# Designing a nanobody against a HEPN domain protein

The nanobody covers a mixed surface of helices and loops on a HEPN domain-containing protein from Rhodobacterales. A partly hydrophobic stretch, where a loop runs into a helix, is flanked by polar and charged residues, including those of the C-terminal tail.

Target sequence: MEEKKATAIGLFNYAHSYAQSAVTLQDNQTDATHWNAPIHFLYFHAIELYLKSYLVAHGADLEVLRKKFGHKVCCLSNEAQALGLEFDDQARSVLRLMFDTDNVITSRYLRIGIHTRLPFTAHFDTCDGLHEQIMPKVYEGVPSGRRPILRDTKET

Starting nanobody: EVQLVESGGGLVQPGGSLRLSCAASGFTISTNSMAWFRQAPGKEREFVAESLYNGGTNYGASVVGRFTMSRDDSKNTVYLQMNSLRAEDTAVYYCAAFVRIPSGRSKLYWGQGTLVTVSS

In silico complex, binder last:
Amino acid sequence: MEEKKATAIGLFNYAHSYAQSAVTLQDNQTDATHWNAPIHFLYFHAIELYLKSYLVAHGADLEVLRKKFGHKVCCLSNEAQALGLEFDDQARSVLRLMFDTDNVITSRYLRIGIHTRLPFTAHFDTCDGLHEQIMPKVYEGVPSGRRPILRDTKET
Amino acid sequence: EVQLVESGGGLVQPGGSLRLSCAASGFTISTNSMAWFRQAPGKEREFVAESLYNGGTNYGASVVGRFTMSRDDSKNTVYLQMNSLRAEDTAVYYCAAFVRIPSGRSKLYWGQGTLVTVSS
């Protein structure tokens, strides 16, 4: 249980780092032809890690999650929802986009520019909602200290 | 009360151009992200463009390179410049606002839409 708690905290902190990095890239648009694609992947990875952190905090074994579900966000989100995680309509749209992107397999061969997209704000708000809901469970029983804060660039 | 009012829709020939406007009231666009969506008959609403309050932009794959979103903070208005229009761009275009609430997330508001028809 202590090992799973440490793993859950580690996953949560990585999720936060990827989401915060996506925000930073939104502020520093480059001349790359597909400058927004890396930002989408960072948000998608953050969402996957948030979901895994929640499941591990509820006792799931990370290696079993990898074997059973792989990277299937639909399965991770269904399990998390069964354990009380809530998704609004916007978050469900982002999860559907992640599912569709994974199944078309753009991650293996990077299909050029065909994907349905959503606003970056929708991805950030999904990550922020997950961060707020998941952090209390992941840090349950952890001695007081600093917790990671997910910030939009419009906050100082 | 948050309100978004689109204007500038109409009939245009393929290859033509059109500029849509969305006047916002009840909040200040300068501190919020703004977006355009569209919905063709029988289809789900599709993301078109986003203007982040900090100047960043994001576009749907089907319109990148042809559409440009801009904002005028002094008029509390956003615009969508649509160039090289095609028949498949025919849709009702909706303005959307991600208005920040105290919890740190955004509440999504919609305009009533303006019709764009691209036809010979």

All structures here are computed, so every effect on binding is a prediction and not a measurement. Residues are numbered sequentially along each chain, without an antibody numbering scheme. Substitutions are always in the binder, and each candidate is built from and compared with the working design, the best one so far.

## The target's tail and the neighboring surface

What happens with G to V at position 56 and R to Y at position 100? Binder G56 grazes target Q29, while R100, in CDR3, forms a salt bridge with target D152 and lies against E155 and the like-charged K154.

Predicted binding is far weaker, and the candidate cannot be placed reliably on the target. Losing the salt bridge may outweigh any relief of charge repulsion, though the valine could also be responsible.

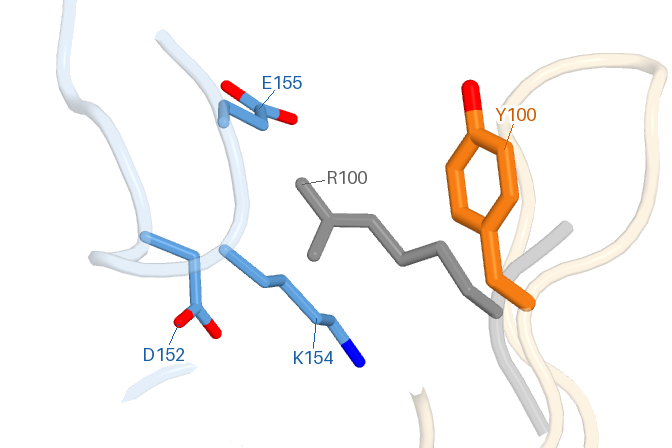
R to Y at position 100, overlaid on the earlier pose, with the old side chain gray, the new one orange and target D152, K154 and E155 blue. In every panel, a dashed line is a polar contact in that particular model; the text follows the consensus of the predictions, so the two can differ.

What follows from Y to H at position 53 and N to S at position 58, both in CDR2? The tyrosine rests on target T153 and K154 and hydrogen bonds to their backbone, and the asparagine touches target F120.

The pair is predicted to be tolerated, leaving binding about level, and the working design stays. Histidine hydrogen bonds to target D152 and serine still touches F120, so one tail contact may simply replace another.

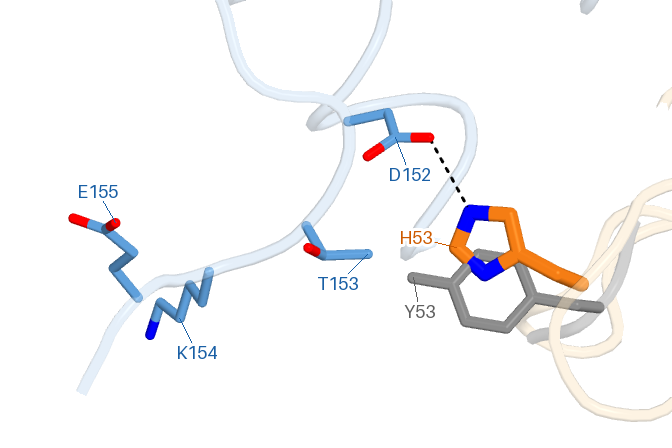
Y to H at position 53, beside target D152, T153, K154 and E155.

How does the binder fare with F to Y at position 98 and R to S at position 100? The phenylalanine sits against target P119 and T121, and the arginine pairs with target D152.

These substitutions are predicted to diminish binding greatly. No dependable pose emerges, so the cause is uncertain: the added hydroxyl may fit poorly, and serine cannot replace arginine's charge.

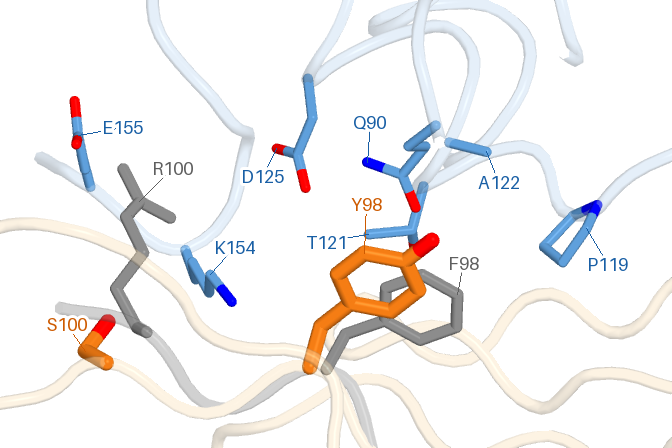
F to Y at position 98 and R to S at position 100, overlaid on the earlier pose near target P119, T121, K154 and E155.

What about T to M at position 31, in CDR1, with Y to R at position 53? The threonine only brushes target K154, whereas the tyrosine holds the backbone of target T153 and K154.

Predicted binding is stronger, and this candidate becomes the working design. Methionine makes no lasting contact, the new arginine only skims target D152, T153 and K154, and binder R100 now packs against D152. These contacts do not clearly explain the gain, although extra positive charge near D152 may help.

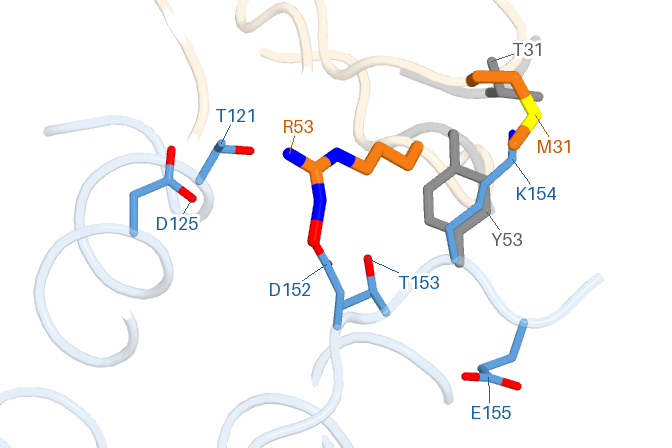
Y to R at position 53 and T to M at position 31, with target D152, T153, K154 and E155.

What is the effect of S to Y at position 30 and R to I at position 100? The serine has no steady partner, while the arginine both packs and pairs with target D152.

The combination is predicted to diminish binding. Neither new side chain keeps hold of the target, although binder E44 gains a salt bridge to target R96. Since position 30 has no stable contact either way, losing the arginine is the likelier cause.

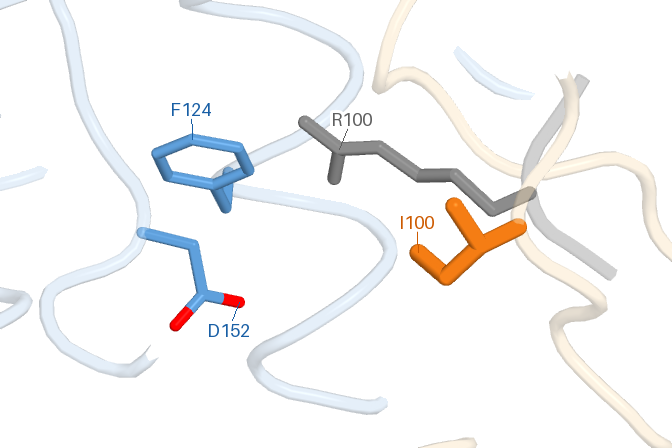
R to I at position 100, with target F124 and D152.

How do R to H at position 53 and R to G at position 100 compare with the working design? The first arginine lightly touches the target's tail, and the second bridges to target D152.

Predicted binding is weaker. Histidine settles against target K154, but glycine makes no steady contact, suggesting that the new packing cannot repay the lost salt bridge.

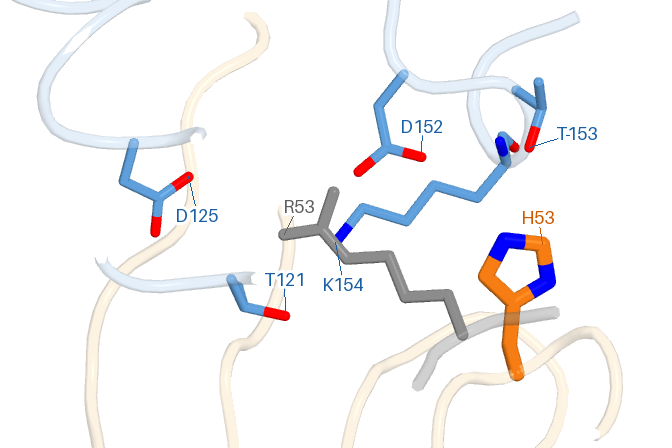
R to H at position 53, near target D152, T153 and K154.

## Around target F120 and T121

What comes of E to V at position 50 and S to R at position 106? The glutamate lies against target P119 and F120, hydrogen bonding to the backbone of F120 and T121 and to the T121 side chain. The serine hydrogen bonds to target D125.

This pair is predicted to be severely damaging, and no reliable complex is obtained. Valine's side chain cannot accept hydrogen bonds, which probably removes an anchor. Arginine might also be too long for the serine's place, despite the acidic partner.

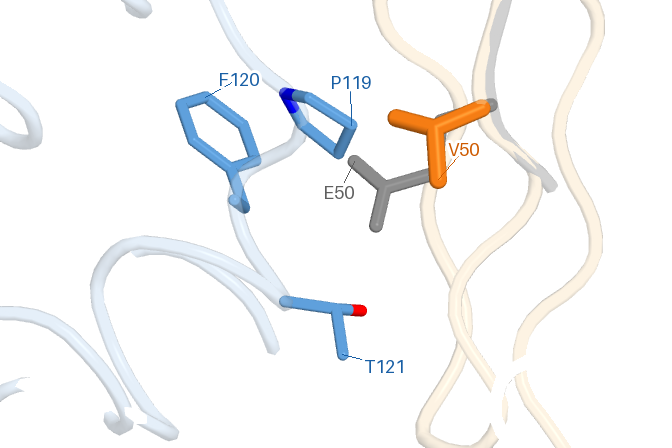
E to V at position 50, overlaid on the earlier pose beside target P119, F120 and T121.

What if T to I at position 57 accompanies N to K at position 58? The threonine grazes target Q29. In the working design, the asparagine touches target F120 and hydrogen bonds to N36 and the L118 backbone.

Predicted binding is much weaker, with the binder's placement uncertain. Lysine may disrupt those hydrogen bonds and bring positive charge near target R117, but its effect cannot be separated from the isoleucine's.

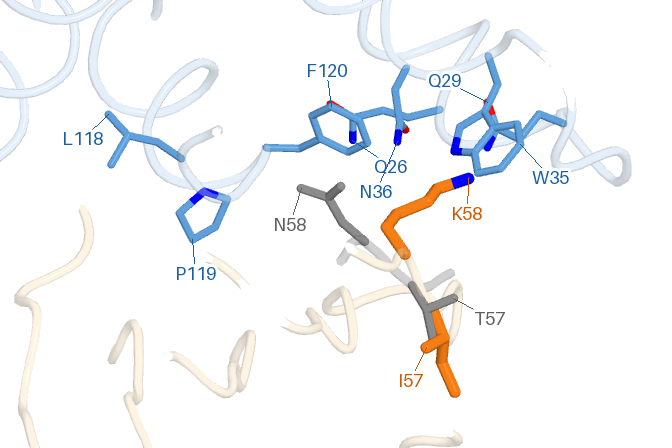
N to K at position 58 and T to I at position 57, with target Q29, N36, L118 and F120.

Where do L to D at position 52 and R to M at position 100 lead? The leucine rests on target F120, and the arginine pairs with target D152.

They are predicted to diminish binding sharply. Aspartate scarcely reaches target Q26 and T121, methionine finds no stable partner, and binder N58 loses its bond to target L118. New links from binder R53 to target D125 and binder A61 to target T116 apparently cannot offset the lost hydrophobic packing and salt bridge.

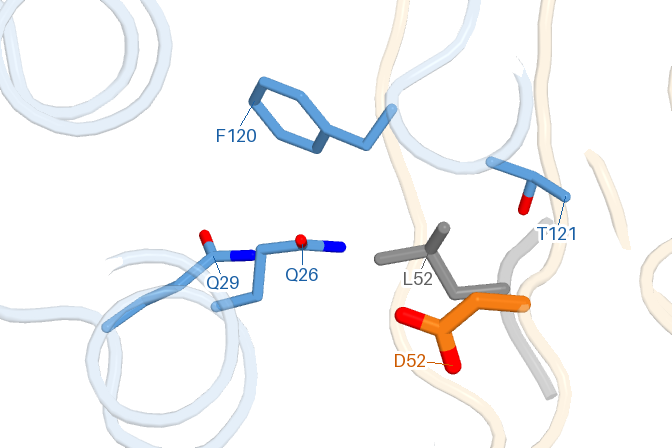
L to D at position 52, with target Q26, Q29, F120 and T121.

What results from N to W at position 54 and S to A at position 106? The old side chains hydrogen bond to target D27 and D125, respectively.

The substitutions are predicted to be highly damaging, and they yield no trustworthy pose. Alanine lacks a hydroxyl and tryptophan is much bulkier than asparagine, so both aspartates plausibly lose a well-fitted partner.

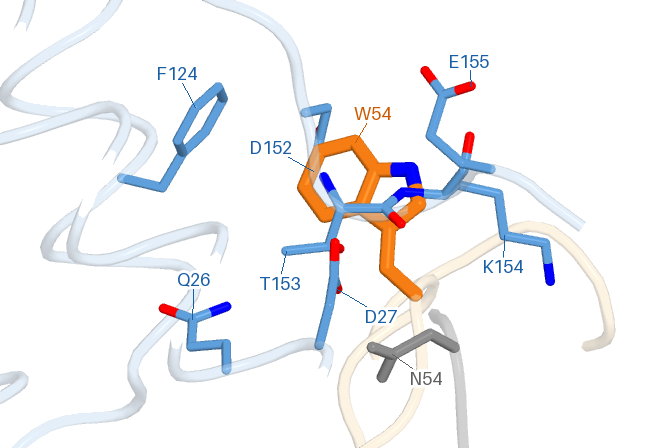
N to W at position 54, overlaid on the earlier pose near target Q26, D27, T153 and K154.

How does the interface respond to T to R at position 57 and N to R at position 58? The threonine brushes target Q29, and the asparagine engages target N36, L118 and F120.

Predicted binding is far weaker, and no contacts can be assigned with confidence. Together with the lysine candidate, this suggests that long, positive side chains suit position 58 poorly, although position 57 changes in both.

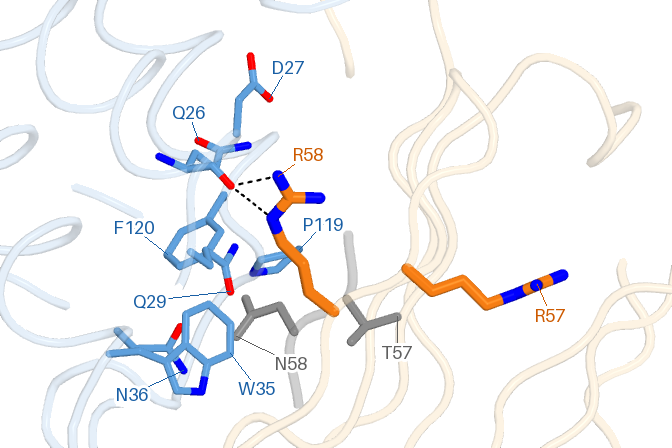
N to R at position 58 and T to R at position 57, with target Q29, W35, N36 and F120.

What do L to F at position 52 and S to V at position 106 do? The leucine contacts target F120, and the serine hydrogen bonds to target D125.

Together they are predicted to diminish binding greatly. Phenylalanine touches target Q26 and F120, while valine meets D125 without a hydrogen bond. Binder N58 also loses its bond to target L118, and binder R100 its packing on target D152. The larger ring may displace its neighbors, and a nonpolar group is probably a poor partner for D125.

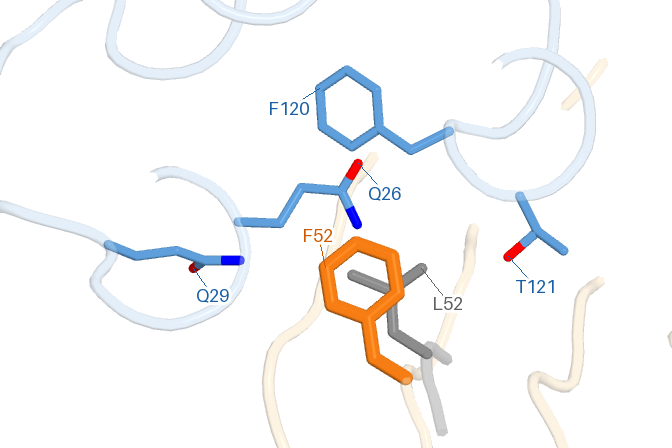
L to F at position 52, with target Q26, Q29, F120 and T121.

What happens with S to R at position 33 and R to K at position 53? The serine sits against target T121 and hydrogen bonds to it, while the arginine skims the target's tail.

This candidate's predicted binding is much weaker, and its pose is unresolved. Lysine preserves the charge at position 53, so crowding of T121 by the new arginine seems the likelier explanation.

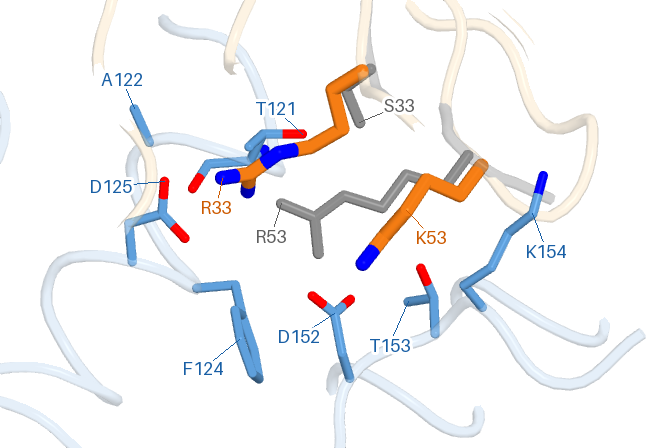
R to K at position 53 and S to R at position 33, overlaid on the earlier pose near target T121, D125, D152 and K154.

## CDR2 and the loop around target Q29

What follows from G to R at position 56 and N to D at position 58? The glycine grazes target Q29, and the asparagine touches target F120 while bonding to N36 and the L118 backbone.

The pair is predicted to boost binding, and both substitutions enter the working design. Arginine hydrogen bonds to the backbone of target L25, Q26 and N28 and lies against Q29 and W35. Aspartate packs against target W35, N36 and F120, keeps the N36 hydrogen bond and forms a salt bridge with R117.

Arginine likely suits the backbone carbonyls exposed at the end of a helix. The new salt bridge also fits the pattern at position 58, where the candidate with neutral serine holds level and those with positive residues fare badly. Still, neither substitution is tested alone.

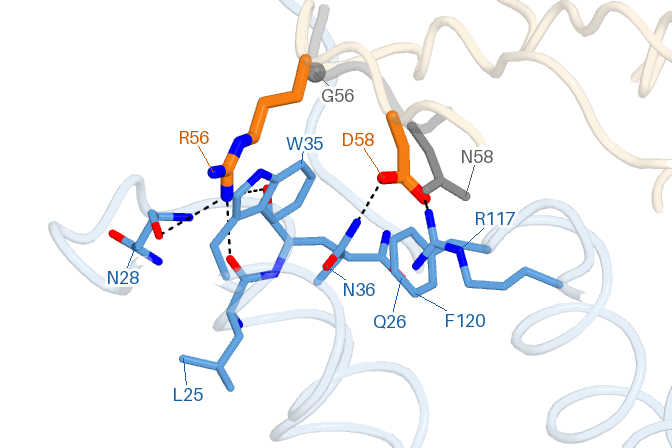
N to D at position 58 and G to R at position 56, with target L25, Q26, N28, W35, N36, R117 and F120.

What is the effect of G to P at position 55 and Y to Q at position 59? The glycine's backbone hydrogen bonds to target T156, and the tyrosine lightly touches target N36 and R117.

The combination is predicted to be very damaging, so the working design stays. The binder shifts, glutamine bonds to target Q29, and proline has no steady contact. Binder N54 loses its bonds to target Q26 and D27, and binder R56 its bond to target L25. Proline's restricted backbone may reshape CDR2, though losing the tyrosine could contribute.

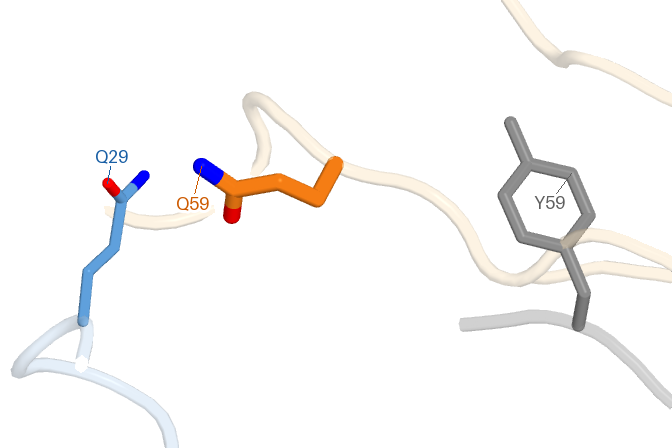
Y to Q at position 59 near target Q29, with the old binder overlaid on the new pose.

## The whole interface

The best design carries T to M at position 31, Y to R at position 53, G to R at position 56 and N to D at position 58. Its predicted binding is far stronger than the starting nanobody's, with moderate confidence in the modeled interface.

Final nanobody: EVQLVESGGGLVQPGGSLRLSCAASGFTISMNSMAWFRQAPGKEREFVAESLRNGRTDYGASVVGRFTMSRDDSKNTVYLQMNSLRAEDTAVYYCAAFVRIPSGRSKLYWGQGTLVTVSS

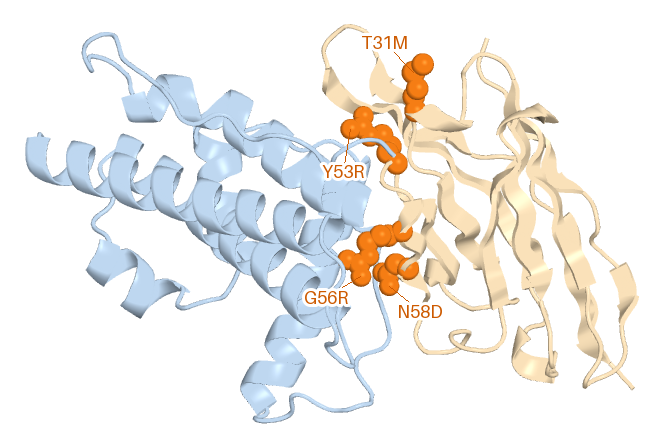
The final complex, with the target pale blue, the binder pale orange and side chains that differ from the start as orange spheres.

The predictions favor a hydrophobic center, with binder F37, F47, L52 and F98 covering the region around target P119 and F120. They also favor closely fitted polar partners: binder E50 and a small S33 for target T121, binder N54 for target D27, and binder S106 for target D125.

In CDR2, the preferred combination is glycine at 55, arginine at 56 reaching the target's backbone, and aspartate at 58 facing target R117. Position 53 accepts more variety. Arginine appears worth keeping at 100, since every candidate replacing it has weaker predicted binding, although its bridge to target D152 is absent from the final model.

Because the substitutions come in pairs, these preferences remain inferences. The predictions argue against positive charge at 57 and 58, added bulk at 33, 52 or 54, an acid at 52, proline at 55, and removing the hydrogen bonds made by positions 50 and 106.